The binder, a nanobody, covered a patch of a DUF3253 domain-containing protein from Pseudomonadota: one face of a helix near the N-terminus, the loop after it, the end of another helix and the C-terminal stretch. Every structure and verdict on binding here came from prediction rather than measurement.

Target sequence: MTSTRYVERILELLAQRDSGKPICPSEVLPVEERKDKVKMEEVREAARGLERKGEIEITQKGRAVDPKSIKGPIRLRLKK

Starting nanobody: EVQLVESGGGLVQAGGSLRLSCVASGITLENNMMAWYRQPPGNERDWVATIYYEYLLYADSVKGRFTVSRDNAKNTLYLQMNSLEPEDTATYYCWDHNNGIWGQGTLVTVSS

This is the structural model for those sequences.
Amino acid sequence: MTSTRYVERILELLAQRDSGKPICPSEVLPVEERKDKVKMEEVREAARGLERKGEIEITQKGRAVDPKSIKGPIRLRLKK
Amino acid sequence: EVQLVESGGGLVQAGGSLRLSCVASGITLENNMMAWYRQPPGNERDWVATIYYEYLLYADSVKGRFTVSRDNAKNTLYLQMNSLEPEDTATYYCWDHNNGIWGQGTLVTVSS
């Protein structure tokens, strides 16, 4: 059974964020774990899963982007 | 114009149950992150539960006793509250996170 912990954590963070404001994927992890490449990729994969279902947007510089072509830092927000 | 109207509050004895409703107009609830909050007398609003698509999130204090749900055909959000305790006494508010809109609240009083 695949853990949904990162998905739930993303949604918890978005629920606590002001309406319309994004989060960074690294916020899902404790500060000491943020340089763990395996865990960061698992967080990004959880985010991509939500985006594929139309449940969040993945953005760069405030604009929704295609997750398959993304280079550089991203943000996550609720879909409008 | 988006409006949320809560109902179903009232006086209930400890151990009892209530079901709160929040009827939405001006939006379709199905795609929004919807939540229940409560404000005990003289205190700040506290988060209770969130529903977003199939995801259900609960505050630790209500897990196992409260269930959030929705009926998309009626555009209505529900909070089923079981095993109520006096500490659950509060005004309960519906919140639409996507639009930043609160309902007017419905009072729940749990007597011992």

Numbering is sequential along each chain, not by an antibody scheme. At the start, the binder's CDR2 lay across target Leu11, Lys53 and Glu55, its CDR3 met the target loop around Ser19, and its CDR1 residue Met33 rested on target Leu11, Ala15 and Leu78. All swaps were in the binder.

## Candidate 1

N32H+N99Q scored above the starting design and became the running best. CDR1 position 32 had no steady target contact before or after. In CDR3, Gln99 grazed target Ser19, as asparagine had, and also brushed Lys80. Such faint contacts did not explain the gain, and neither swap could be credited alone.

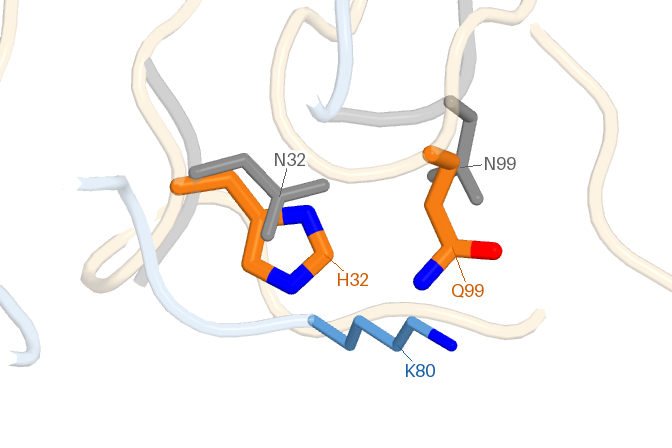
N32H and N99Q with target Lys80, showing old side chains in gray, new ones in orange and target residues in blue. Each close-up shows one of several predicted models, with close polar atoms joined by dashes; the discussion ignores those that don't recur across predictions.

## Candidate 2

Y53F, in CDR2, left predicted affinity about level with the running best and was not kept. Phenylalanine lay against target Glu55 as tyrosine had, suggesting that the hydroxyl added little.

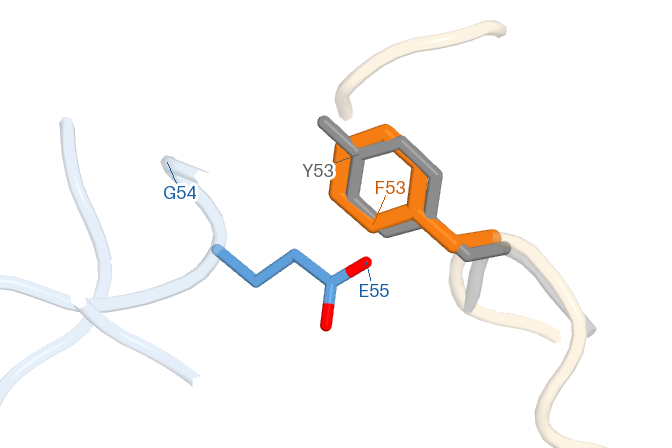
Y53F beside target Gly54 and Glu55.

## Candidate 3

With Y53K, predicted affinity fell sharply. The lysine still leaned on target Glu55 and gained a hydrogen bond to the target's Gly54 backbone, but formed no salt bridge. In CDR3, His97 lost target Leu78, and Asn98 lost its bond to the backbone of target Lys79. The flat ring may have helped seat the whole binder.

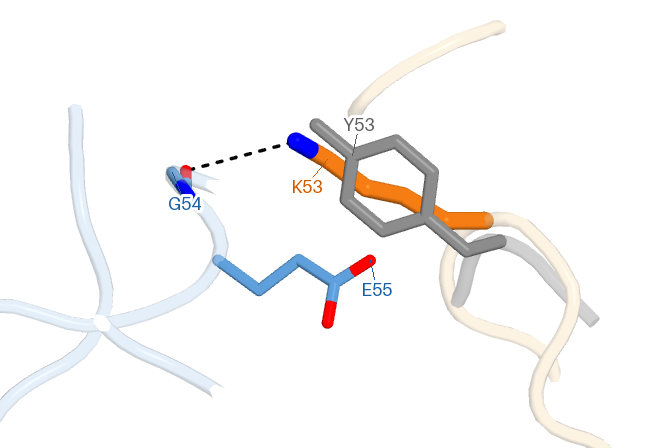
Y53K with target Gly54 and Glu55.

## Candidate 4

H97S made the nanobody less likely to bind, by the model. This CDR3 histidine had hydrogen-bonded to the backbone of target Leu14 and Arg17 while nestling against Ala15, Ser19 and Leu78. Serine, probably too short to reach, kept only the main-chain bond to target Ser19.

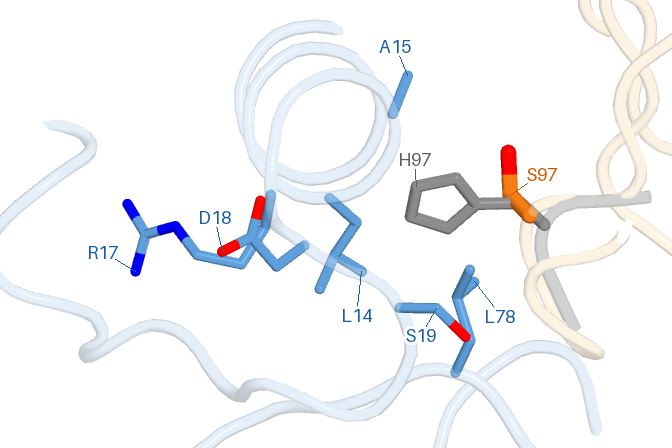
H97S among target Leu14, Ala15, Arg17, Ser19 and Leu78.

## Candidate 5

H32N+Y53K scored far below the running best. The restored Asn32 made no steady contact, and lysine replaced the ring against target Glu55. The same CDR3 contacts vanished as in candidate 3, pointing to Y53K as the main cause.

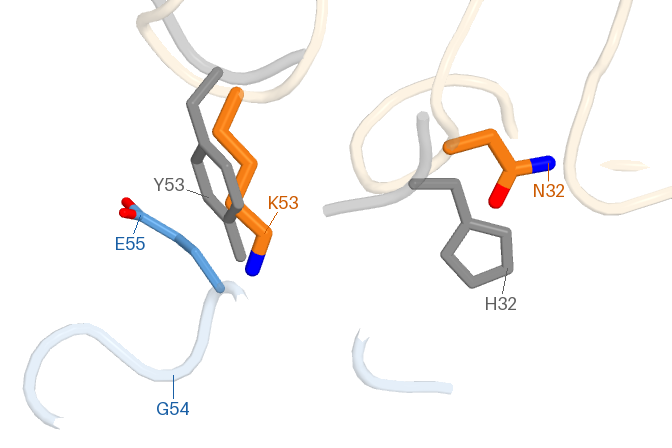
H32N and Y53K with target Gly54 and Glu55.

## Candidate 6

Predicted affinity decreased with Y53F+H97N+Q99T. Asn97 kept hydrogen bonds to target Leu14 and Ser19 and contact with Leu78, but gave up Arg17 and Ala15. Thr99 only grazed target Ser19, while binder Thr50 picked up target Ala15. Since Y53F alone had been neutral, the CDR3 swaps were the likelier cause.

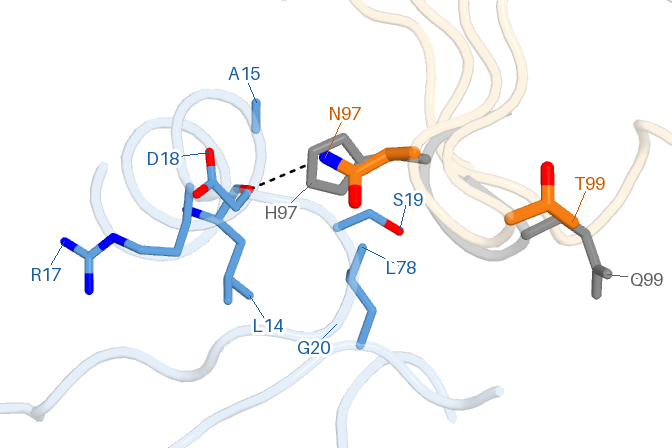
H97N and Q99T near target Leu14, Arg17, Ser19 and Leu78.

## Candidate 7

Y53N+L57Y+G100N brought a steep fall in predicted affinity. Asn53 hydrogen-bonded to target Glu55 in place of ring packing. In CDR2, Tyr57 traded contact with target Glu12 for a bond to the Glu8 backbone, and in CDR3, Asn100 touched target Ser19 without glycine's main-chain bond. Binder Glu54 also lost its salt bridge to target Lys53. No single swap could be blamed.

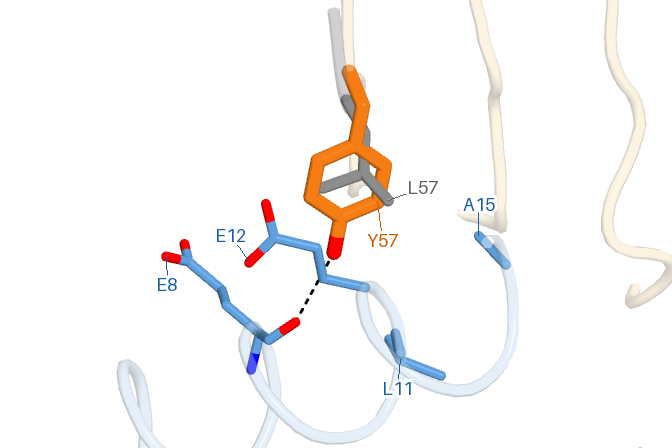
L57Y facing target Glu8, Leu11, Glu12 and Ala15.

## Candidate 8

Y55S scored about the same as the running best, which stayed in place. This CDR2 tyrosine had covered target Val7 and Leu11 and hydrogen-bonded to Lys53. Serine merely skimmed target Leu11, and binder Glu54 lost both its salt bridge and its unfavorable closeness to target Glu55. These contacts apparently offered little net benefit.

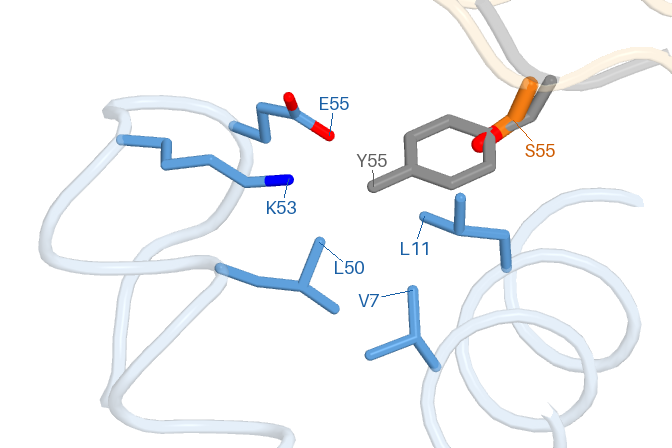
Y55S near target Val7, Leu11 and Lys53.

## Candidate 9

The Y55W+H97I variant was less likely to bind, by the model. Trp55 kept target Val7 and Leu11, added Leu50 and shifted its hydrogen bond from Lys53 to Glu55. Ile97, whose side chain cannot hydrogen-bond, lost target Leu14, Arg17 and Leu78. That echoed H97S and plausibly drove the decline, though the tryptophan was never tested alone.

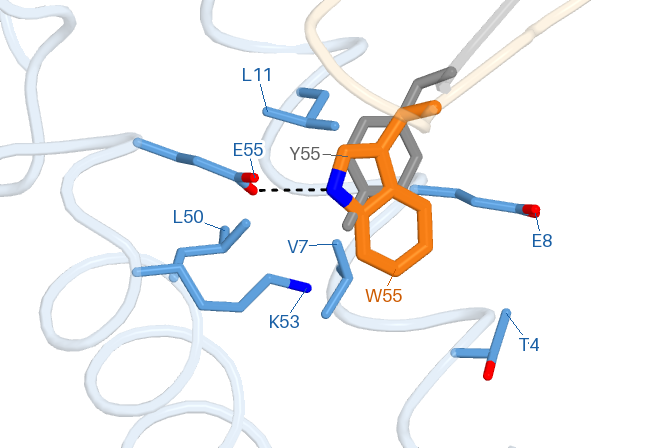
Y55W with target Val7, Leu11, Leu50 and Glu55.

## Candidate 10

Y52I scored far below the running best. In CDR2, Tyr52 had spanned target Leu11, Glu55 and Leu78 and hydrogen-bonded to the Glu55 backbone. Isoleucine reached only target Leu11, so a hydrophobic side chain without the ring's reach seemed insufficient.

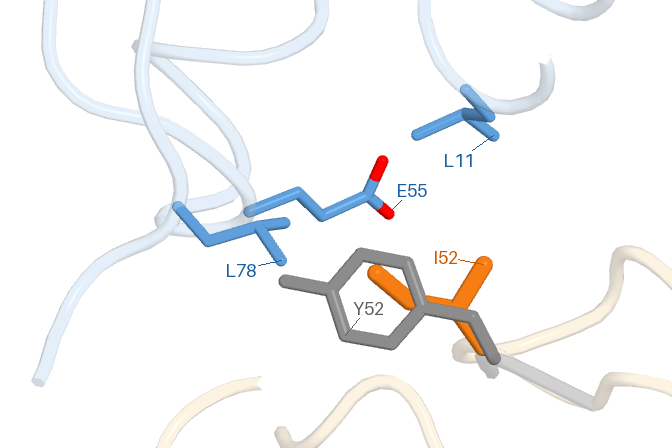
Y52I among target Leu11, Glu55 and Leu78.

## Candidate 11

With L57W, predicted affinity rose, and this became the running best. Leucine had rested on target Glu12, whereas the broad indole covered Leu11 too, probably burying more of the helix face. Binder Tyr55 gained target Glu8. The improvement came even though binder Tyr52 slipped off target Leu78 and binder Glu54 lost its salt bridge.

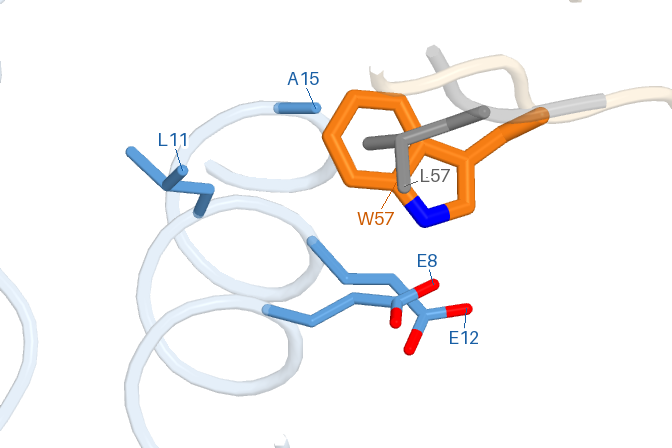
L57W against target Glu8, Leu11, Glu12 and Ala15.

## Candidate 12

Predicted affinity decreased greatly with W57L+N98R. Leu57 still touched the target helix but undid the previous gain. In CDR3, Asn98 had lain against target Leu78 and Lys80 and hydrogen-bonded with Lys79 and Lys80, whereas arginine only brushed Ser19. The fall exceeded what tryptophan had added, suggesting that a long, positive side chain suited this lysine-rich end poorly.

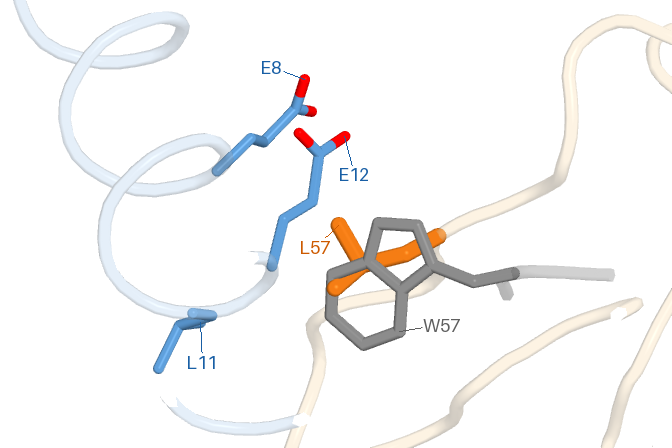
W57L with target Glu8, Leu11 and Glu12.

## Candidate 13

T28D+W57L+H97N scored below the running best. CDR1 position 28 made no steady contact either way, and Leu57 offered target Leu11 and Glu12 a smaller surface. Asn97 bonded to the backbone of target Leu14 and Ala15 but again missed Arg17. Losing tryptophan could alone have explained the decline, leaving asparagine's share uncertain.

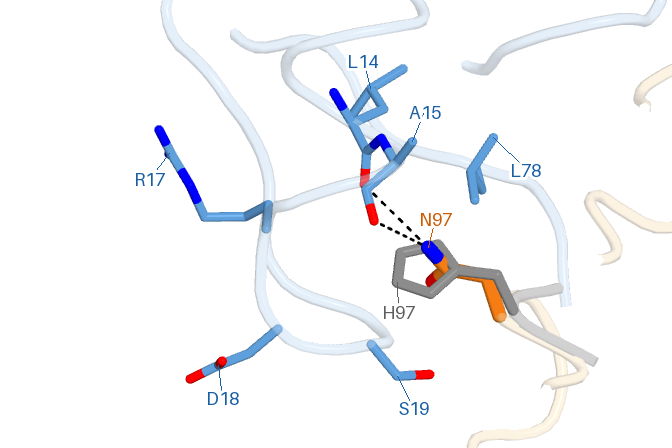
H97N among target Leu14, Ala15, Arg17, Ser19 and Leu78.

## Candidate 14

T28D+N31L+Y52F increased predicted affinity, and all three swaps were carried forward. Neither CDR1 position held a steady target contact before or after. Phe52 gave up the hydrogen bond to target Glu55 but lay across Leu11, Glu55 and, once more, Leu78. Binder Glu54 regained its salt bridge, and binder Tyr55 met target Val7. The ring thus appeared to matter more than its hydroxyl, although no swap was isolated.

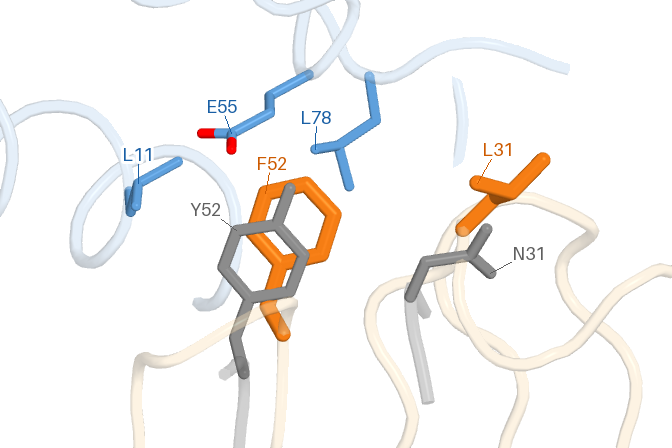
N31L and Y52F with target Leu11, Glu55 and Leu78.

## Candidate 15

Y53F, tried on the new running best, left predicted affinity essentially unchanged and was not adopted. Either ring sat against target Glu55, again implying that the hydroxyl was dispensable.

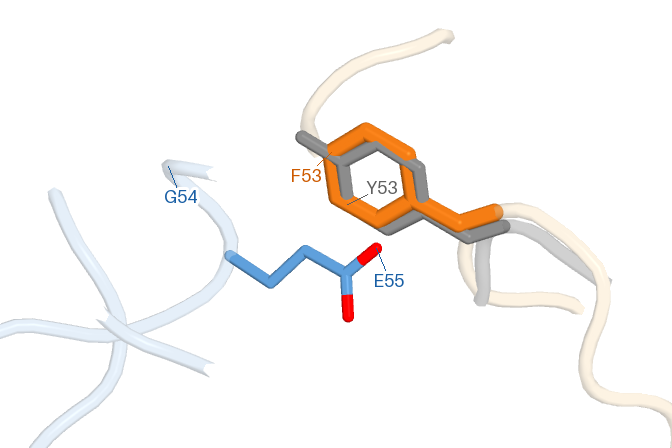
Y53F next to target Gly54 and Glu55.

## Candidate 16

For E54D+N98Q, predicted affinity fell. The shorter Asp54 no longer reached target Lys53. Gln98 kept target Leu78 and Lys79, but its main chain bonded to Ser19 instead of Lys80, and binder Trp95 and Gly100 both lost target Ser19. Since the salt bridge had been expendable earlier, the disturbed CDR3 seemed the likelier cause.

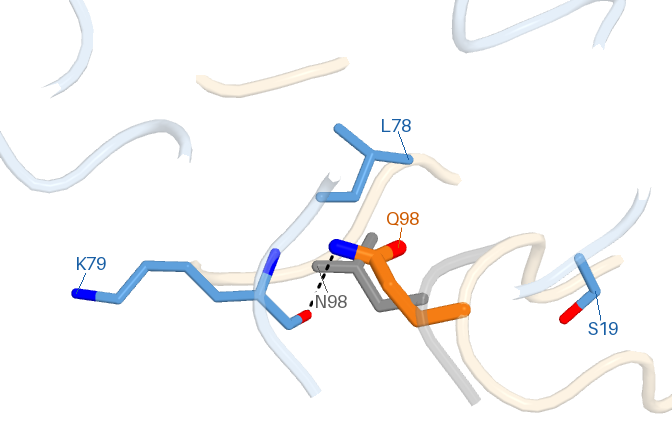
N98Q with target Ser19, Leu78 and Lys79.

## Candidate 17

Y53I+E54H+G100S was much less likely to bind, by the model. Ile53 still touched target Glu55, but His54 made no steady contact. Ser100 replaced glycine's main-chain bond to target Ser19 with a side-chain one, and binder His97 lost target Ala15. The causes could not be separated, though every non-aromatic residue tried at binder position 53 had accompanied a large drop.

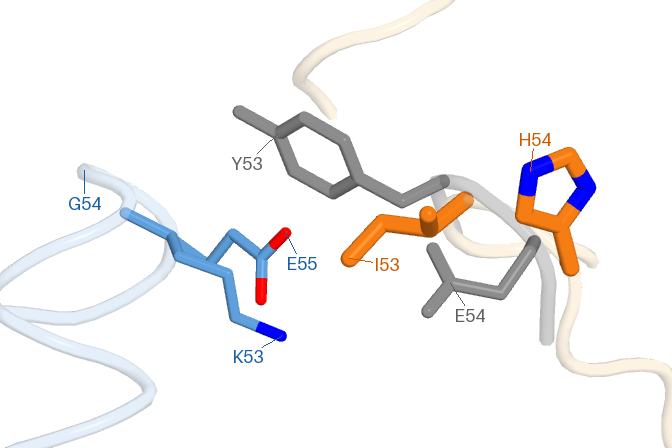
Y53I and E54H near target Lys53, Gly54 and Glu55.

## What the predictions favored

The best design was candidate 14, which carried T28D+N31L+N32H+Y52F+L57W+N99Q and scored far above the start, with a confidently predicted interface.

Final nanobody: EVQLVESGGGLVQAGGSLRLSCVASGIDLELHMMAWYRQPPGNERDWVATIFYEYLWYADSVKGRFTVSRDNAKNTLYLQMNSLEPEDTATYYCWDHNQGIWGQGTLVTVSS

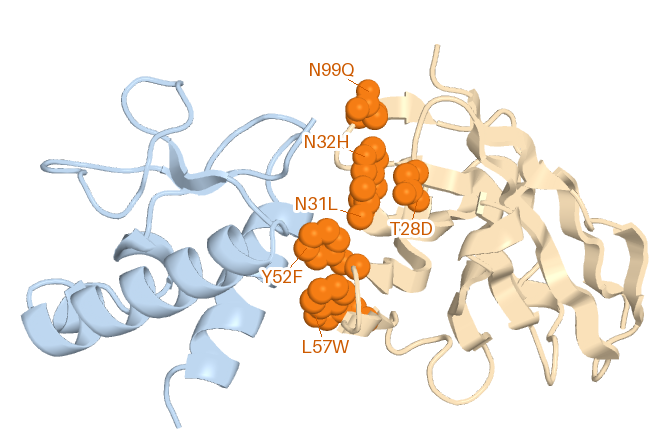
The final complex, with the target in pale blue, the binder in pale orange and side chains that differ from the start as orange spheres.

In CDR2, the predictions favored aromatic rings: Phe52 bridging target Leu11 and Leu78, tyrosine or phenylalanine at 53 against target Glu55, and Trp57 over target Leu11 and Glu12. Binder position 55 tolerated serine, and the salt bridge from binder Glu54 appeared optional.

In CDR3, they favored polar side chains that fitted the target's backbone: His97 at target Leu14, Ala15 and Arg17, and Asn98 at target Lys79. Binder Gly100, bonded to target Ser19, looked worth keeping, although it was only changed alongside other swaps. Binder Met33 sat on the hydrophobic patch but went untested.

The changes to avoid were removing the ring at binder position 52 or 53, shrinking Trp57, replacing His97 and, less certainly, lengthening Asn98. New hydrogen bonds did not rescue candidates that had lost the ring at 53.